# Redesigning a minibinder for ribosomal protein eS24

Our target was small ribosomal subunit protein eS24, from a Candidatus Bathyarchaeota archaeon.

Target sequence: MEVKVLSERYNPLLRRREIQVEISHPGQGTPTRASAKELLASELKLDKEILVIRKIITKTGMNKTICEAEVYGDPELMKMVFPKHIIERETPKEGQGASE

Starting binder: GLEIEKEDLEEFFELVNKFGIKDEELYRELLLILMAIVKRVKSMSKSELRDFRKELDETLERIFSSFGAYDEKIVRPFRRYFKRLIKKYWAEK

Computed backbone of the complex, before any changes:
């Protein structure tokens, strides 16, 4: 698999890099969130603990996937909100597998 | 650690509910802003606080715009709430 960074923006309030990445996976199916995270961490030399995969988009029949990811400069901030909220909303959380 | 007064947290939830913030990703972005304020403001210098307030304005605009929800009737109350919290927590140092 091959990885290409399409765009990158820095958010100074949240100390967060916001990146859009293209994954080329000829002869393979769409990467899972877990495999995309492993791949991006490896190829971009990032610590998996500060990397969040927000979206994965593959067109049917295509061998390319667009991945929207975030890299946090403040791991504590990230961990409070992902994957589990410390502060719960009034409405109960639905289905674990449906979240980001 | 992170310490937020119960009433400030309750006010956050009231705003989220009042303006019908149902998109989980938008809610999470607003929560991240809240936690950043609570975590960082007490240790800021005056010049850092000024920059932080500017960054808040820019971040709120981008977040609400990116979710197709930019409406001053919605954004302004959140901006006012966050700026009030910044002032409160900075004064408590």
């Amino acid at each position: 698999m091959e990885v290409k960074v399409l765009s990158e923006r820095y958010n100074p309030l949240l100390r967060r890099r916001e990146i859009q990445v293209e994954i080329s996976h000829p002869g393979q199916g769409t990467p899972t969130r877990a495999s995309a995270k492993e791949l991006l961490a490896s190829e971009l030399k990032l610590d998996k603990e500060i990397l969040v995969i927000r979206k994965i988009i593959t067109k049917t029949g295509m061998n390319k996937t667009i991945c929207e990811a975030e890299v946090y400069g403040d791991p504590e901030l990230m961990k409070m909100v992902f994957p589990k909220h410390i502060i719960e909303r009034e409405t109960p959380k639905e289905g674990q597998g449906a979240s980001e | 650690g992170l310490e937020i007064e119960k009433e400030d947290l309750e006010e956050f939830f009231e705003l989220v509910n009042k303006f019908g913030i149902k998109d989980e990703e938008l809610y999470r972005e607003l929560l991240l802003i809240l936690m950043a304020i609570v975590k960082r403001v007490k240790s800021m210098s005056k010049s850092e606080l000024r920059d932080f307030r500017k960054e808040l304005d820019e971040t709120l605009e981008r977040i609400f715009s990116s979710f197709g929800a930019y409406d001053e009737k919605i954004v302004r109350p959140f901006r006012r709430y966050f700026k009030r919290l910044i002032k409160k927590y900075w004064a408590e140092k």

Every structure and binding outcome here was computed, and nothing was measured.

## Trial 1: Glutamine in place of the binder's Glu55 and Arg62

Together, these swaps improved predicted binding, and the variant became the working design. Both lay in the binder's third helix. Gln55 rested against the target's Pro12 and Leu13, just as glutamate had. Arg62 had held a positive charge near the target's Arg9, whereas neutral glutamine only grazed that residue. Less repulsion was a plausible reason for the gain, though neither swap was tested alone.

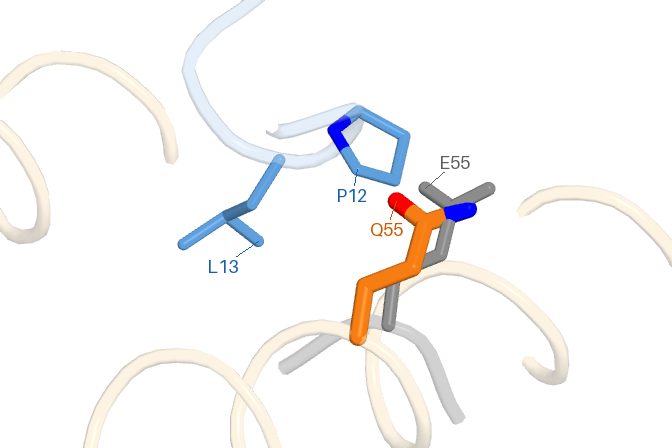
Glutamine (orange) in place of Glu55 (gray), with the target's Pro12 and Leu13 in blue. Dashes in these pictures mark polar contacts in a single prediction; a bond that most other predictions lack is treated as absent in the text.

## Trial 2: Methionine in place of Tyr27, aspartate in place of Arg40

This pair ranked far lower than the working design. In the second helix, Asp40 formed a salt bridge with the target's Arg15, which might sound attractive. But arginine had leaned on that residue and hydrogen-bonded to the target's Leu13 backbone, contacts that may have outweighed the charge mismatch. Position 27 had no lasting contact either way.

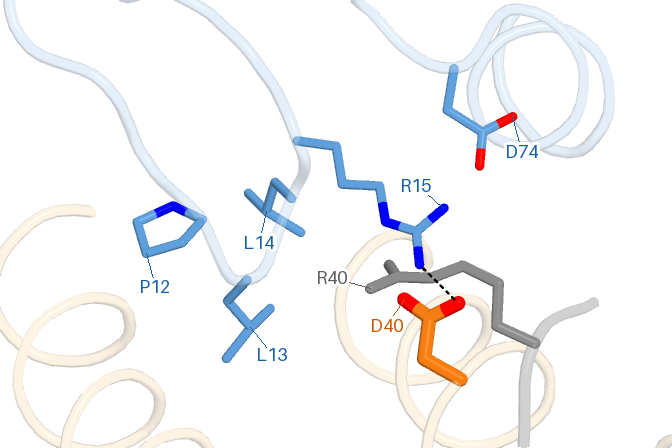
Aspartate in place of Arg40, with the target's Leu13, Arg15 and Asp74.

## Trial 3: Isoleucine in place of Lys22, phenylalanine in place of Leu56

Predicted binding was reduced. Leu56 had nestled against the target's Leu13, and phenylalanine only brushed it, so perhaps the rigid ring fitted less well. Neither side chain at loop position 22 engaged the target.

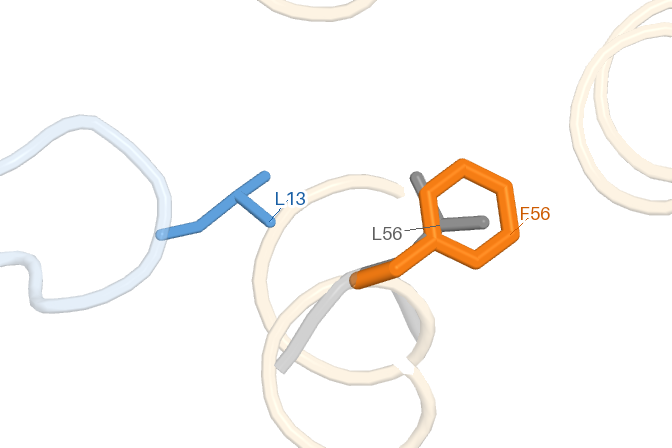
Phenylalanine in place of Leu56, beside the target's Leu13.

## Trial 4: Histidine in place of Asn17, tryptophan in place of Tyr27, methionine in place of Gln55

The three swaps were predicted to impair binding. Methionine kept glutamine's contacts with the target's Pro12 and Leu13, while positions 17 and 27 had no consistent partner before or after. The binder even gained contacts elsewhere, leaving the decline unexplained.

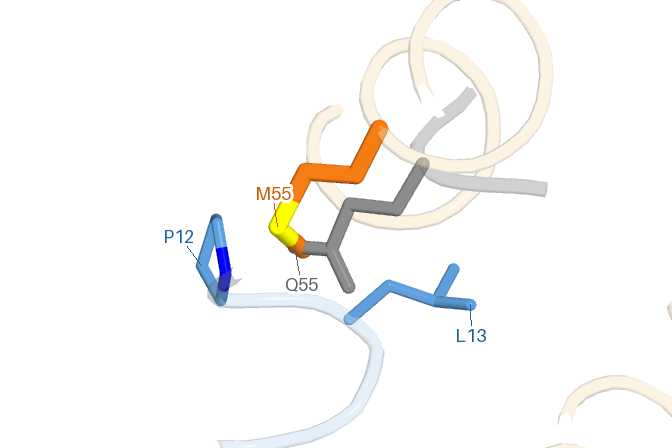
Methionine in place of Gln55, with the target's Pro12 and Leu13.

## Trial 5: Arginine in place of the binder's Tyr27 and Lys87

Predicted binding was essentially unchanged, and the working design stayed. Unlike the tyrosine, Arg27 lay against the target's Ile87 and hydrogen-bonded to its backbone. The binder's own position 87, in the fourth helix, remained uninvolved. So an extra hydrogen bond did not guarantee progress.

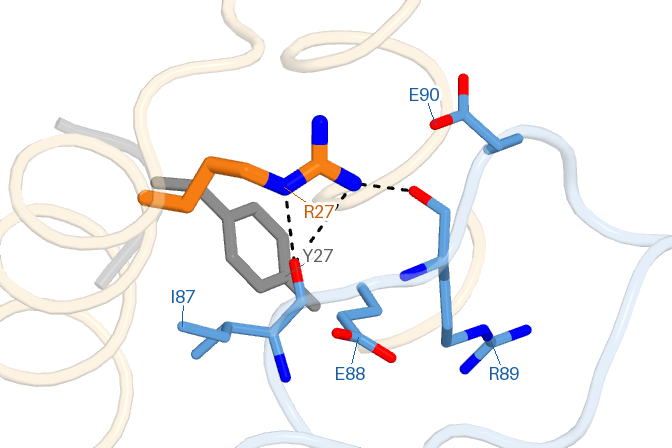
Arginine in place of Tyr27, with the target's Ile87 through Glu90.

## Trial 6: Arginine in place of Glu10, aspartate in place of Glu29, leucine in place of Met35

This variant ranked higher, and all three swaps entered the working design. In the second helix, Glu29 had been paired with the target's Arg16, and the shorter aspartate bridged both Arg16 and Arg54. Leu35 kept methionine's contact with the target's Met80 and added its Leu77. Position 10 made no regular contact. Better charge pairing or snugger hydrophobic packing could have helped, but we could not separate them.

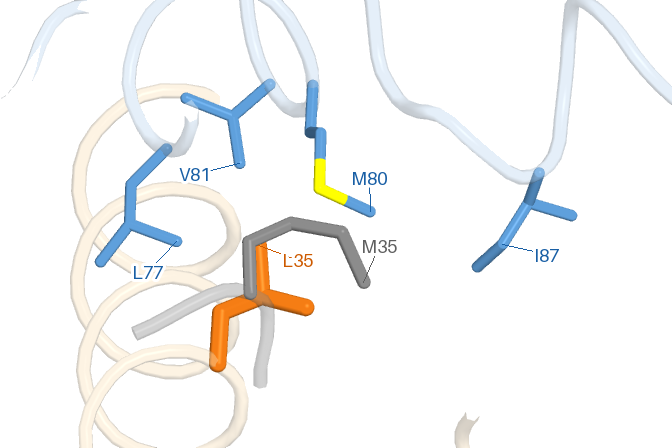
Leucine in place of Met35, with the target's Leu77, Met80, Val81 and Ile87.

## Trial 7: Isoleucine in place of Leu2, tyrosine in place of Phe67

These swaps were predicted to stabilize the complex, and both were carried forward. Near the binder's amino terminus, Ile2 retained leucine's contact with the target's Met80 and also reached its Glu76. In the third helix, Phe67 had merely skimmed the target's Arg54, whereas tyrosine, with its added hydroxyl, hydrogen-bonded to it. Either change may have contributed.

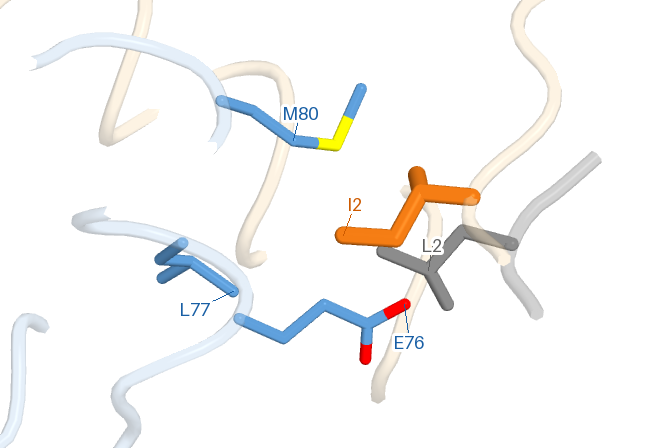
Isoleucine in place of Leu2, with the target's Glu76, Leu77 and Met80.

## Trial 8: Alanine in place of Ile2, methionine in place of Leu32

Predicted binding fell sharply against the new working design, and the binder shifted on the target. Little alanine lost isoleucine's contacts. Leu32 had sat among the target's Leu14, Tyr72, Leu77 and Val81, and methionine let go of Leu14. Looser packing at either site was a likely cost.

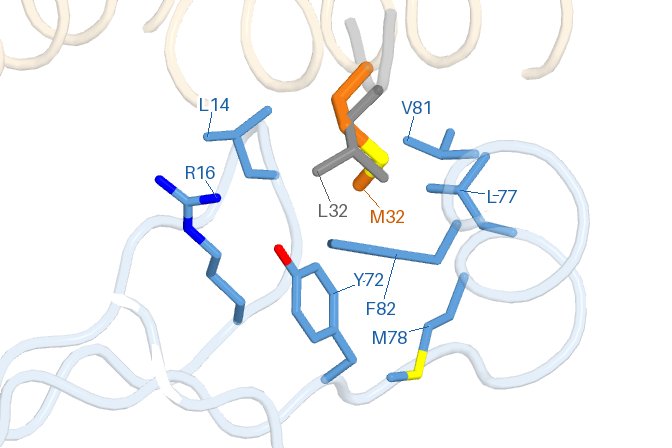
Methionine in place of Leu32, with target residues including Leu14, Tyr72, Leu77 and Val81.

## Trial 9: Asparagine in place of Gly1, isoleucine in place of Leu9

The result ranked lower. Position 1 grazed the target's Glu76 as before, but in the first helix Ile9 lost leucine's contact with the target's Ile87. The binder's Phe13, Ile21 and Glu24 also lost their links to the target's Arg89. Moving a side-chain branch closer to the backbone may have unsettled that whole patch.

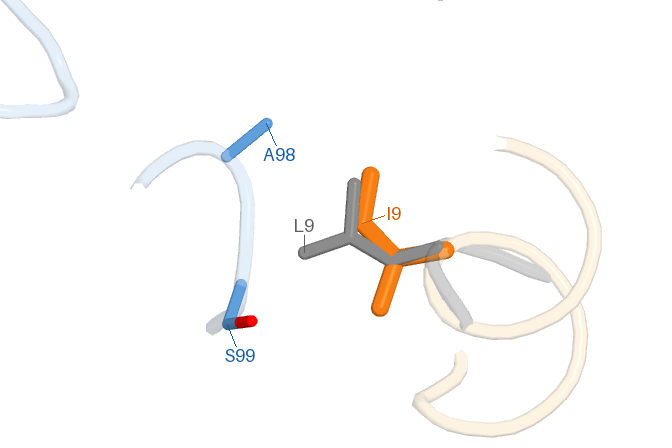
Isoleucine in place of Leu9, with the old binder laid onto the new pose and the target's Ala98 and Ser99 drawn.

## Trial 10: Phenylalanine in place of Val16, tyrosine in place of Lys39, arginine in place of Phe52

Here the complex was predicted to be strongly destabilized. Lys39 had formed salt bridges with the target's Asp74 and Glu76, and tyrosine traded them for packing against its Leu77 and Met80. Phe16 lost valine's contact with the target's Arg89, while Arg52 put a charge where phenylalanine had met the target's greasy Leu13. Any of these could have hurt.

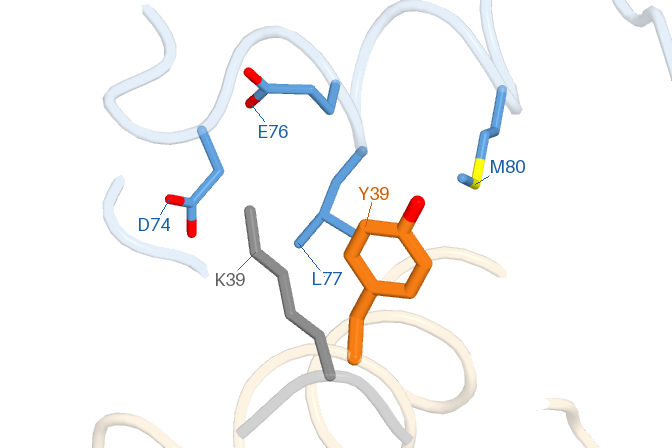
Tyrosine in place of Lys39, with the target's Asp74, Glu76, Leu77 and Met80.

## Trial 11: Glutamate in place of Tyr27, valine in place of Leu32

Predicted binding was greatly reduced. In the working design, Tyr27 now rested on the target's His85 and Arg89, and glutamate held neither. Val32 still touched the target's Leu14 and Val81 but lost its Tyr72 and Leu77. Taken with the methionine variant, this suggested that leucine's shape spanned the patch best, although both trials included a second swap.

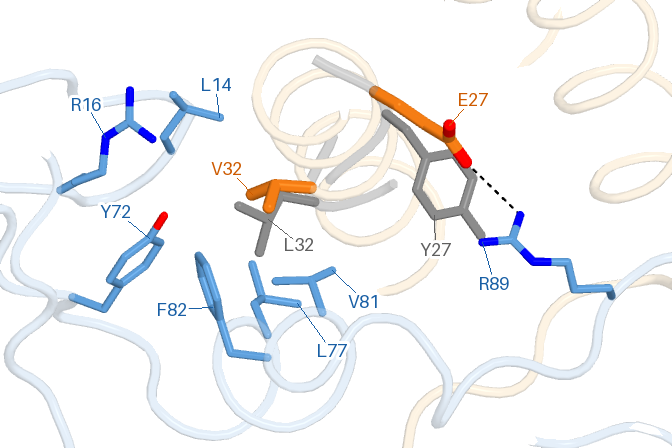
Valine in place of Leu32 and glutamate in place of Tyr27, with the target's Leu14, Tyr72, Leu77, Val81 and Arg89.

## Trial 12: Alanine in place of Glu24, methionine in place of Leu35

This combination ranked below the working design. Alanine removed Glu24's salt bridge with the target's Arg89. Methionine, back at position 35, made only glancing contacts where leucine had sat against the target's Met80. That fitted a preference for leucine, but the missing salt bridge was an equally reasonable explanation.

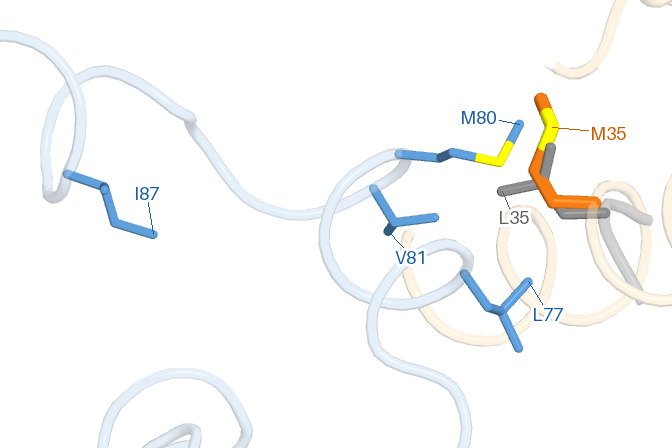
Methionine in place of Leu35, with the target's Leu77, Met80, Val81 and Ile87.

## Trial 13: Glutamate in place of Ile33, glutamine in place of Leu56

The pair was predicted to impair binding severely. Both original side chains had pressed against the target's Leu13, and polar replacements probably suited that hydrophobic partner poorly. The variant could not be placed reliably on the target, so we had no new contacts to interpret.

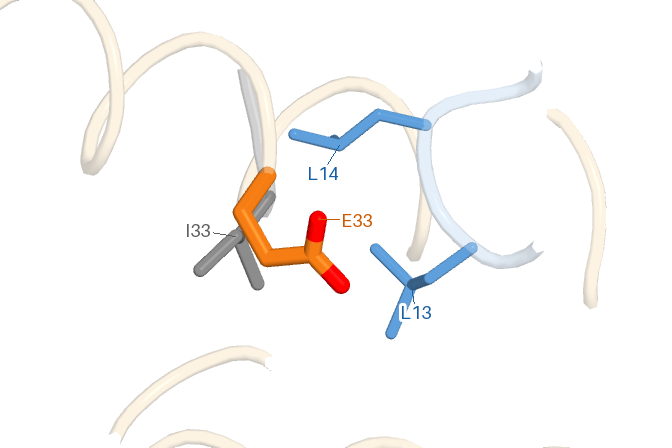
Glutamate in place of Ile33, laid onto the earlier design's pose, with the target's Leu13 and Leu14.

## Trial 14: Lysine in place of Ala36, tyrosine in place of Phe52, valine in place of Leu56

This variant ranked far lower, and its position on the target was uncertain. Ala36 had lightly touched the target's Leu13 and Leu77, with the binder's Phe52 and Leu56 also against Leu13. A long, charged lysine may have crowded that space, or the other swaps may have spoiled the packing.

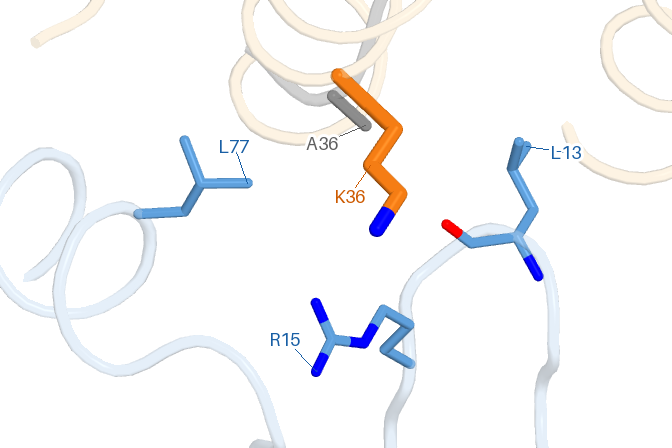
Lysine in place of Ala36, with the target's Leu13, Arg15 and Leu77.

## Trial 15: Isoleucine in place of Asp23, alanine in place of Glu25

A large drop in predicted binding followed, and the binder moved. Glu25 had held the target's Arg54 through a salt bridge and a backbone hydrogen bond, while alanine scarcely reached it. Loop position 23 lost only a faint contact with the target's Arg89, making Glu25 the likelier, though unproven, loss to matter.

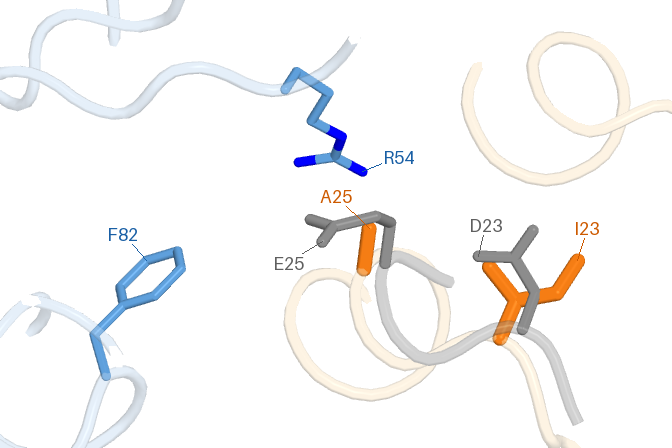
Alanine in place of Glu25 and isoleucine in place of Asp23, with the target's Arg54 and Phe82.

## Trial 16: Glutamine in place of Lys39, phenylalanine in place of Gln62

These swaps were predicted to destabilize the complex greatly, and the binder settled differently. Gln39 lost lysine's salt bridges with the target's Asp74 and Glu76. Phe62 lay against the target's Glu18, where glutamine had brushed its Arg9 and Asn11. Both variants lacking Lys39 fared badly, suggesting that its charge mattered, although neither isolated it.

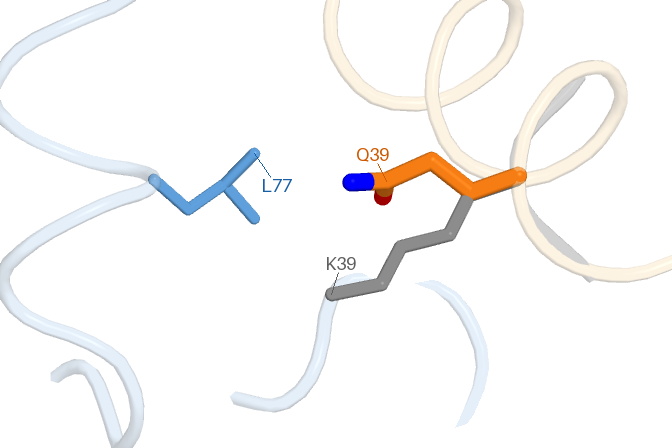
Glutamine in place of Lys39, with the old binder laid onto the new pose and the target's Leu77 drawn.

## The resulting design

The best design came from trial 7 and ranked far higher than the start, with a confidently predicted interface. Its new residues were Ile2, Arg10, Asp29, Leu35, Gln55, Gln62 and Tyr67.

Final binder: GIEIEKEDLREFFELVNKFGIKDEELYRDLLLILLAIVKRVKSMSKSELRDFRKQLDETLEQIFSSYGAYDEKIVRPFRRYFKRLIKKYWAEK

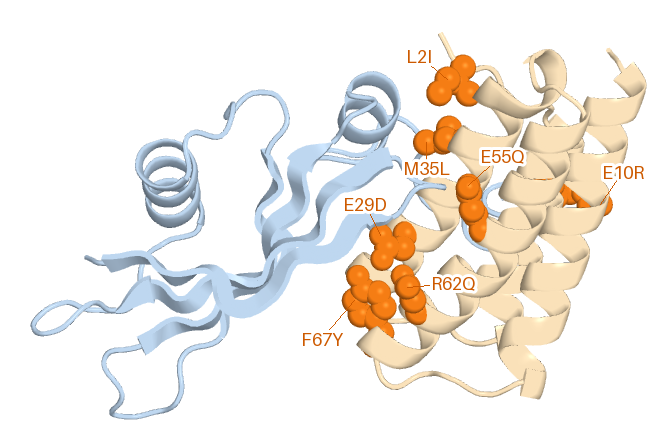
The whole final complex, with the target pale blue, the binder pale orange and side chains that differ from the start as orange spheres.

So what did this target want? Because swaps always came in groups, the lessons for single positions were inferences. The predictions favored a hydrophobic center on the binder's second helix, with Leu32 spanning the target's Leu14, Tyr72, Leu77 and Val81, and Leu35 joining Ile2 on the target's Met80. The binder's Ile33, Phe52 and Leu56 gave the target's Leu13 nonpolar company, while Leu9 and Leu31 covered the target's Ile87.

Around that center, they favored matched charges: Lys39 for the target's Asp74 and Glu76, Glu24 for its Arg89, Glu25 for its Arg54, and Asp29 for its Arg16 and Arg54. They also favored hydrogen bonds from the binder's Arg40 and Tyr67, and neutral Gln62 near the target's Arg9.

The predictions argued against removing those salt bridges, putting charges into the nonpolar packing around the target's Leu13, or reshaping the binder's well-fitted leucines, even with other hydrophobic side chains.